# Shaping a minibinder against a response regulator

The target is a response regulator transcription factor from Hyphomicrobiales, possibly just one domain of it. The binding site is a largely hydrophobic surface of strands and flanking helices, bordered by loops and charged residues.

Target sequence: MTEGRIVHIIEDDAGVRESLALLLQSAGWTTRLYASAREFLDSEPSGEGCVVSDVRMPGMAGLDLLEEMKKRHIRLPAILMTAYGDVP

The starting 91-residue minibinder: MSYSKGVELYQKILLRAIREVMEDWEEEGKDGDEVAREIKEEIKEVFRKNPDRFDELRKNLSIVVFFGEHDIKDAEEFIEEVEEEVEEELQ

Structure prediction before any mutation:
Amino acid sequence: MTEGRIVHIIEDDAGVRESLALLLQSAGWTTRLYASAREFLDSEPSGEGCVVSDVRMPGMAGLDLLEEMKKRHIRLPAILMTAYGDVP
Amino acid sequence: MSYSKGVELYQKILLRAIREVMEDWEEEGKDGDEVAREIKEEIKEVFRKNPDRFDELRKNLSIVVFFGEHDIKDAEEFIEEVEEEVEEELQ
Repeated sequence: MTEGRIVHIIEDDAGVRESLALLLQSAGWTTRLYASAREFLDSEPSGEGCVVSDVRMPGMAGLDLLEEMKKRHIRLPAILMTAYGDVP
Repeated sequence: MSYSKGVELYQKILLRAIREVMEDWEEEGKDGDEVAREIKEEIKEVFRKNPDRFDELRKNLSIVVFFGEHDIKDAEEFIEEVEEEVEEELQ
């Protein structure tokens, strides 16, 4: 893509992950998909963009991801979301 | 707004949050607290327009924005604070 801005989608459910990718791509955003926070961190993300992550995932949850991004000085803004039916 | 619009509303708010974050990061110099406040106001407006469906919409709508430079609070606490504030405004 000619722009450096990427929406990083972190979602452990493959169906939800693909649905989010299609939604965001249809809105014109370049996306990269990750099944886990560790996979995202291992990609050594840099540059401009944002992170869209499920707030609750097996392993490293969304809040733990934010703390790890802070420790690694990853300055991408993050949007935490819930799946349908997870909100009390 | 009808009952069947909950999924569309969730998608609209998520797309709005992404646009605000991406535009503000690049152009406006806004920080994460300002973006989160703008998203919270969008959520409140949806509930104001649908007061008879508050509990139904509440179950399907929660988006939280955090930036790495801010002190990060527990996302569950932040979501609870937003829901409490919306509920108080609708009384």

The binder lays its first helix across this surface and pairs a strand with the target's strand at A78 to T82. Each design is compared with its parent, the highest-ranked sequence up to that point. All structures and binding effects here are computed rather than measured, so they may be mistaken.

## The strand and its neighbours

What happens when the binder takes W25R in the first helix, K59A in the third and E69Q in a loop? Predicted affinity stays about level. R25 rests against target P77 as the tryptophan did, A59 gives up a faint contact with target G85, and Q69 loses the salt bridge to target R75. That bridge appears dispensable, although the replacements could mask one another. The parent is kept.

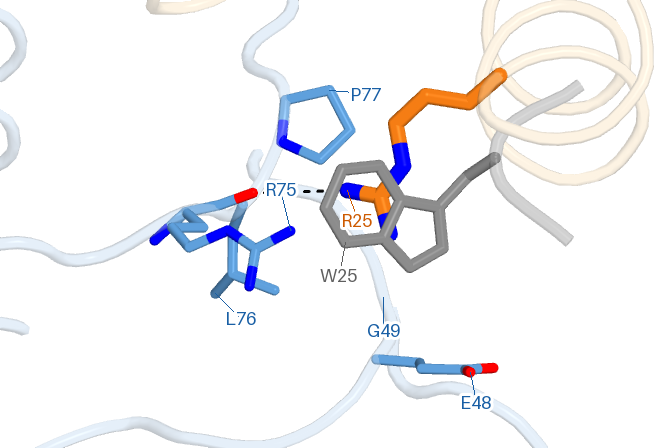
W25R beside target R75, L76 and P77, with the old side chain gray, the new one orange and target residues blue. Dashes in these pictures mark polar contacts in a single prediction; the text follows the consensus of the predictions, so the two can differ.

How does V64Y, in the binder's strand, fare? It is predicted to be harmless, but offers no gain and is not kept. Valine and tyrosine both make a backbone hydrogen bond with target L80. Strand pairing uses main-chain atoms, which probably explains why the larger side chain matters so little.

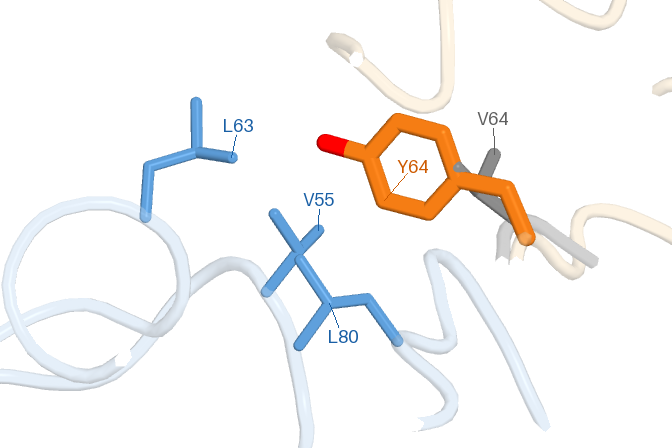
V64Y with target V55, L63 and L80.

What does G68P do in the loop after the strand? It is expected to enhance affinity. Glycine only grazes target K70, whereas the proline ring nestles against target R75 and L76. Proline adds nonpolar surface and restricts the backbone, so it may both fill space and steady the loop. This design becomes the parent.

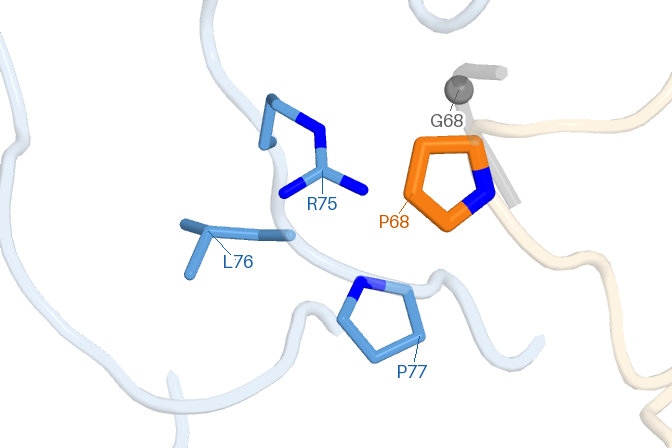
G68P with target R75, L76 and P77.

And F67L, one position earlier? This design ranks lower and is dropped. Both side chains touch target P77, so the loss may lie in the quality of the fit: a flat aromatic ring can cover a proline more fully than a branched leucine.

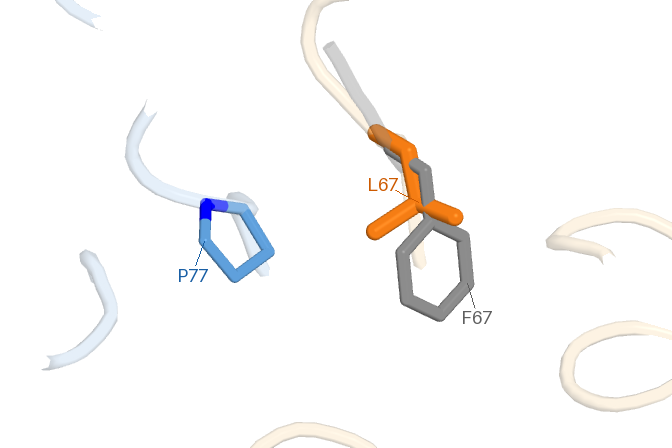
F67L next to target P77.

## The helices

What follows from combining M22Y and E23W in the first helix with V82L in the fourth? Predicted affinity falls. Y22 keeps methionine's contacts with target R5, W29, G49 and C50, and trades a backbone hydrogen bond to R5 for bonds to the backbone of target I6 and C50. W23 loses glutamate's contact with target W29 and merely brushes R5, while position 82 stays clear of the target.

Contacts also appear elsewhere, including binder I18 with target C50, so added contacts are no guarantee of a higher rank. No single replacement can be blamed, and none is kept.

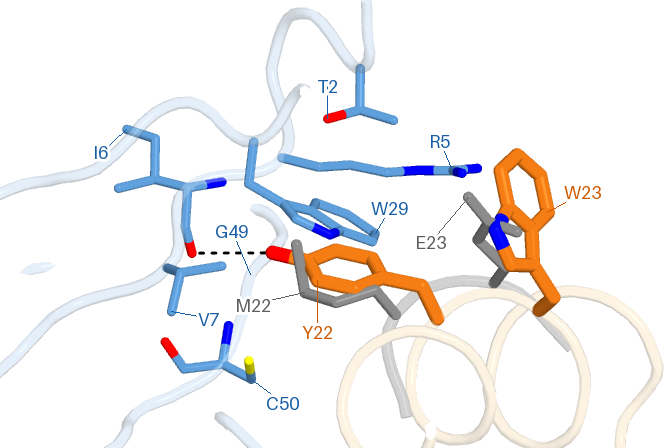
M22Y and E23W among target R5, I6, W29, G49 and C50.

How is I79W, in the fourth helix, received? The ranking hardly moves, and the parent stands. Isoleucine touches target V55, but tryptophan finds no lasting partner. Binder I18 also loses target V7, and binder S62 no longer rests against target T82. These contacts seem to count for little here.

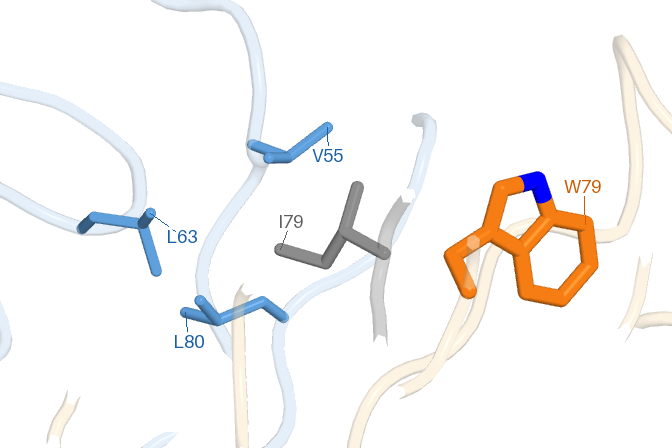
I79W near target V55, L63 and L80.

What about L14V, in the first helix? It is expected to reduce affinity. Leucine lies against target M81, which the shorter valine scarcely reaches. A looser hydrophobic fit is the likely cause, and valine is also less suited to helices. Binder W25 gains contact with target P77, but the design is discarded.

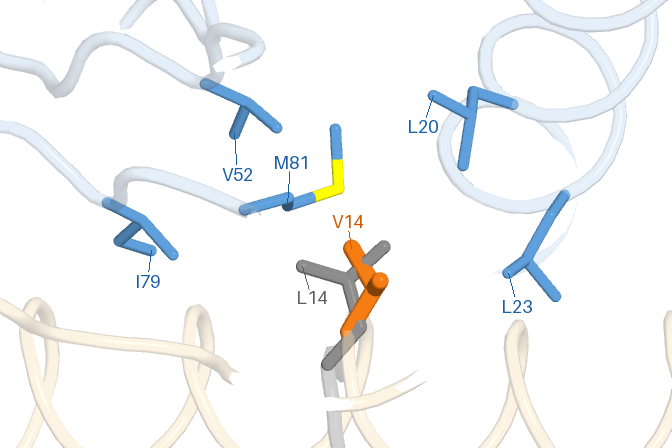
L14V with target L20, L23, V52, I79 and M81.

Where does E83L, in the fourth helix, leave the binder? Predicted affinity rises. Glutamate forms a salt bridge with target R56, while leucine has no stable contact with the target. Farther away, binder W25 meets target P77, and binder E26 gains contact with target E48 and a hydrogen bond to the backbone of G49, while binder E23 leaves target W29.

The local contacts do not explain the gain; leucine may act indirectly, through the binder's fold or seating. E83L is carried forward.

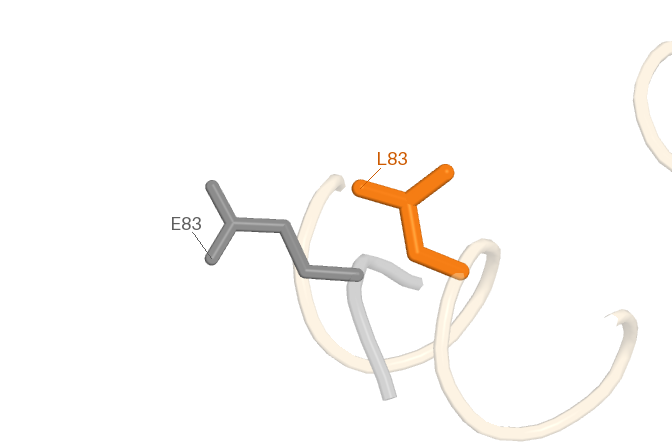
E83L, with the old binder laid onto the new pose and no target residue near enough to draw.

## The rim of the interface

What is the effect of Y3K, near the binder's N terminus? It is predicted to be harmful. Tyrosine skims target G85, and lysine adds only glancing contacts with target V87 and P88. Elsewhere, binder M22 loses its backbone hydrogen bond to target R5, and binder E26 moves from target E48 to a salt bridge with R5. These mixed changes give no clear cause, and Y3 stays.

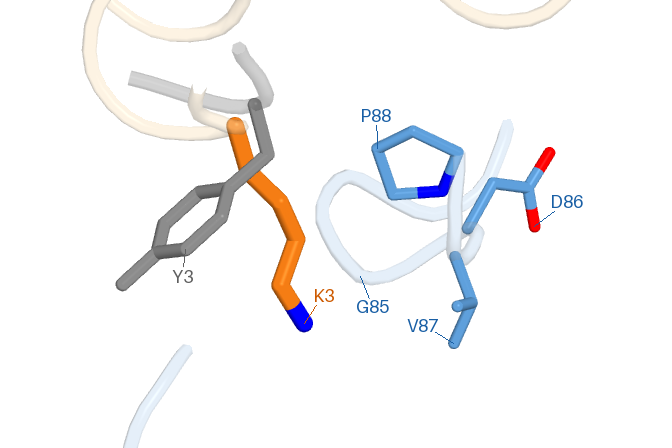
Y3K beside target G85, D86, V87 and P88.

How does the charge reversal R19E in the first helix turn out? The design ranks below its parent and is set aside. Either residue touches target W29 only lightly, but with glutamate, binder W25 loses target P77 and binder E26 loses target E48. Another negative charge beside binder E20 and E23 may unsettle the helix, though the contacts cannot establish this.

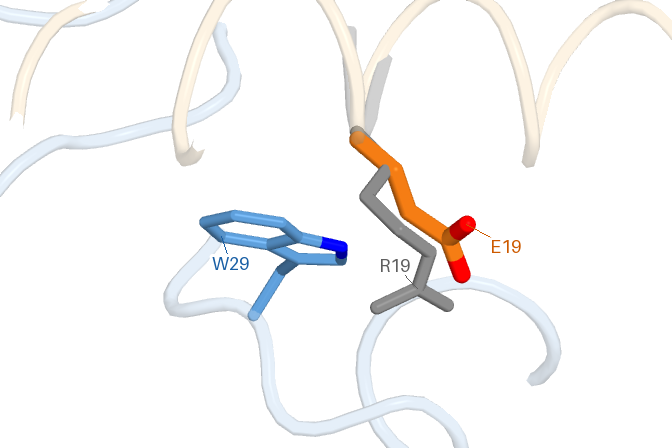
R19E next to target W29.

Does E69D, in the loop after the strand, make a difference? Predicted affinity is essentially unchanged. In this parent E69 no longer engages the target, and aspartate does not either. Binder P68 gains a backbone hydrogen bond to target K70 without evident benefit. As with E69Q, the position seems tolerant, and the parent is retained.

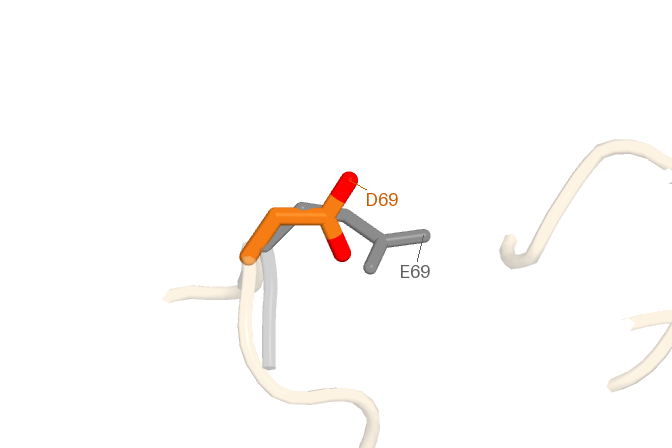
E69D, with no target residue close enough to be shown.

What of its neighbour, H70Q? This replacement is expected to reduce affinity and is not adopted. Histidine and glutamine both make a backbone hydrogen bond to target K70, so the direct contact offers no explanation. At a distance, binder E23 regains target W29 while binder E26 loses target E48 and G49, suggesting a subtle change in seating.

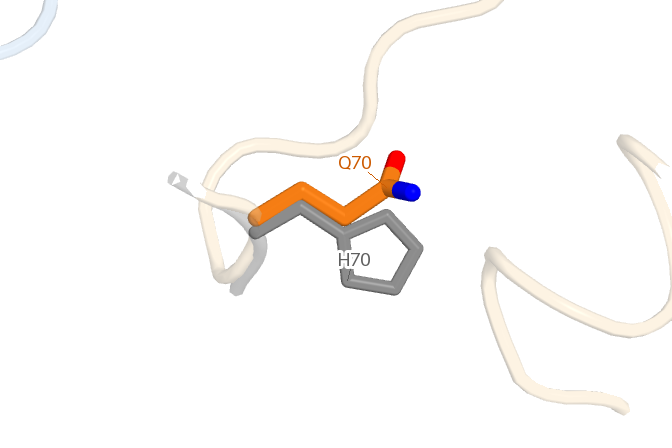
H70Q, drawn without target residues because none is near enough.

## Side chains along the helix and strand

How does the binder respond to Y10T, early in the first helix? Predicted affinity drops. Tyrosine lies against target Y84 in this parent, while threonine makes no persistent contact. Binder E26 also loses target G49, and binder E27 loses its salt bridge with target R5. The large ring probably helps seat the helix, and Y10 is kept.

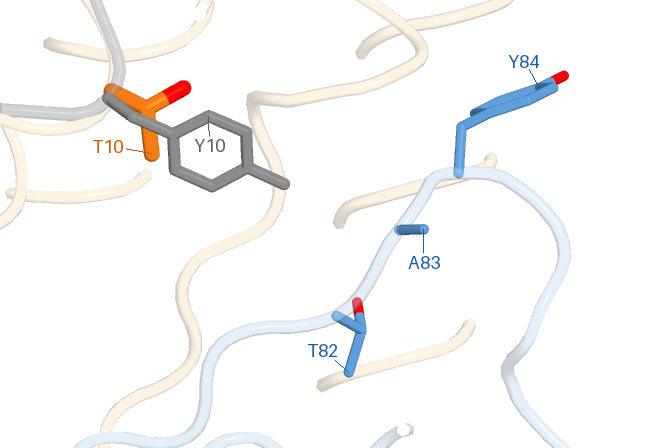
Y10T with target T82, A83 and Y84.

What comes of W25Y in the first helix, F66Y in the strand and D71T in the following loop? Together they are predicted to be helpful. Y25 preserves the contact with target P77, and T71 gives up a marginal one with target K70. Y66 keeps phenylalanine's contacts with target L66 and K70 and its backbone pairing with target A78, while adding closer packing with A78 and a hydrogen bond to K70.

In the first helix, binder R19, V21 and M22 gain contacts with target W29, C50 and V7 respectively, though I18 loses V7 and M22 loses its bond to R5. Tyrosine's hydroxyl is a plausible contributor at position 66, but no replacement is tested alone. All three enter the new parent.

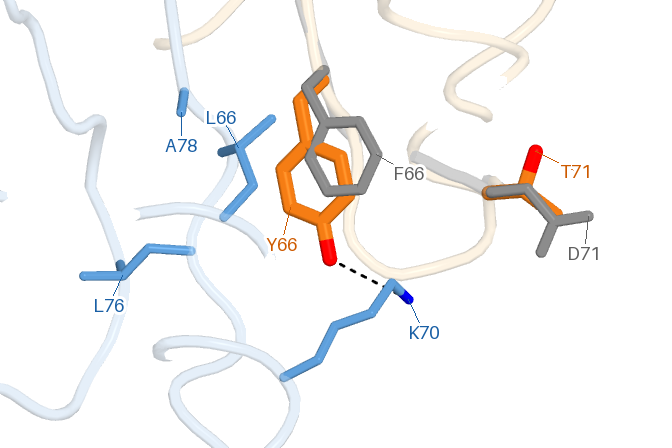
F66Y and D71T with target L66, K70, L76 and A78.

What results from S62A and Y66V in the strand, with E76I in the fourth helix? The combination ranks lower and is dropped. A62 still pairs with the backbone of target T82, and I76 touches target L63 as glutamate did. V66 retains target L66 and the backbone bond to A78, but loses the packing against A78 and all contact with K70.

The binder also shifts: its I13 and L14 leave target M81 and its R19 leaves W29, while L15 reaches target L24 and I18 regains V7. Losing the ring at 66 may be responsible, but the other replacements could contribute.

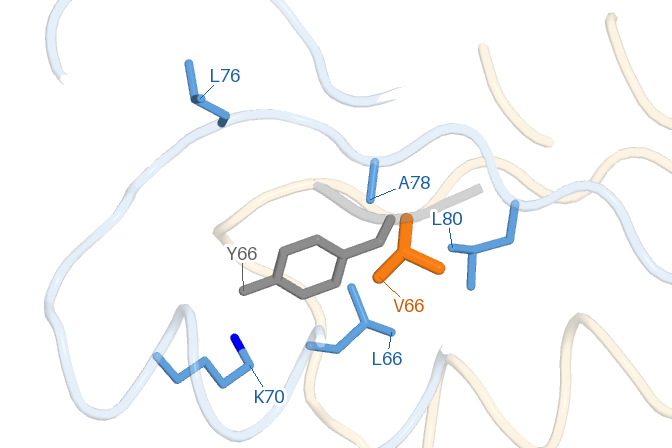
Y66V with target L66, K70, L76, A78 and L80.

How do N60D in the third helix, I63E in the strand and P68M in the loop fare together? Predicted affinity falls sharply. No reliable bound arrangement emerges, so only the old contacts can guide us. N60 lightly touches target T82, D86 and V87; I63 sits against target I79 and M81; and P68 covers target R75, L76 and P77.

Glutamate at 63 would put a charge on a hydrophobic patch, aspartate at 60 might repel target D86, and methionine would free the loop. Any of these could matter, and the parent is kept.

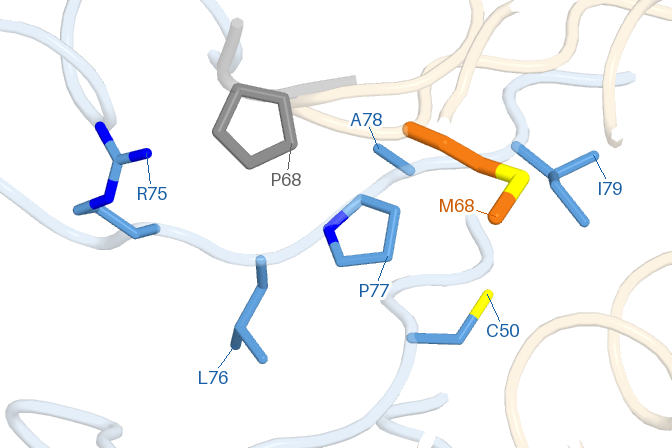
P68M near target R75, L76 and P77, with the variant laid onto the earlier design's pose.

## What the target wants

The best design carries W25Y, F66Y, G68P, D71T and E83L. It ranks far above the start, and its interface is modelled with confidence.

Final sequence: MSYSKGVELYQKILLRAIREVMEDYEEEGKDGDEVAREIKEEIKEVFRKNPDRFDELRKNLSIVVYFPEHTIKDAEEFIEEVLEEVEEELQ

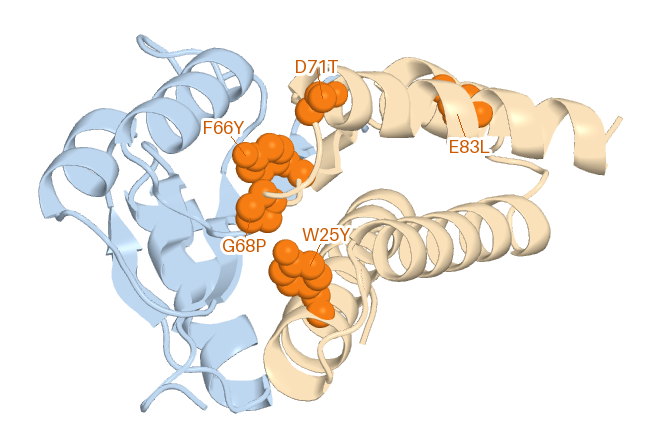
The final complex, with the target pale blue, the binder pale orange and side chains that differ from the start as orange spheres.

The predictions favor a helix with substantial hydrophobic side chains facing the target. Binder Y10 and L14 cover target M81, and shrinking either is unfavorable. Binder I18, V21 and M22 extend the contact over target V7, L24, W29, C50, V52 and I79.

Beside the helix, the predictions favor a strand paired with target A78, L80 and T82, with nonpolar I63 against target I79 and M81 and an aromatic residue at 66 against target L66 and K70, though evidence for these side chains comes from combined replacements. The loop does best with aromatic F67 and rigid P68 over target R75 to P77. Leucine is preferred to glutamate at 83, and Y3, R19 and H70 are worth keeping, for less certain reasons.

Binder positions 64, 69 and 79 tolerate the changes tried, and the salt bridges to target R56 and R75 appear expendable. The changes to avoid are trimming the side chains at 10, 14 and 67, reversing the charge at 19 and, probably, placing a charge on the strand's hydrophobic face.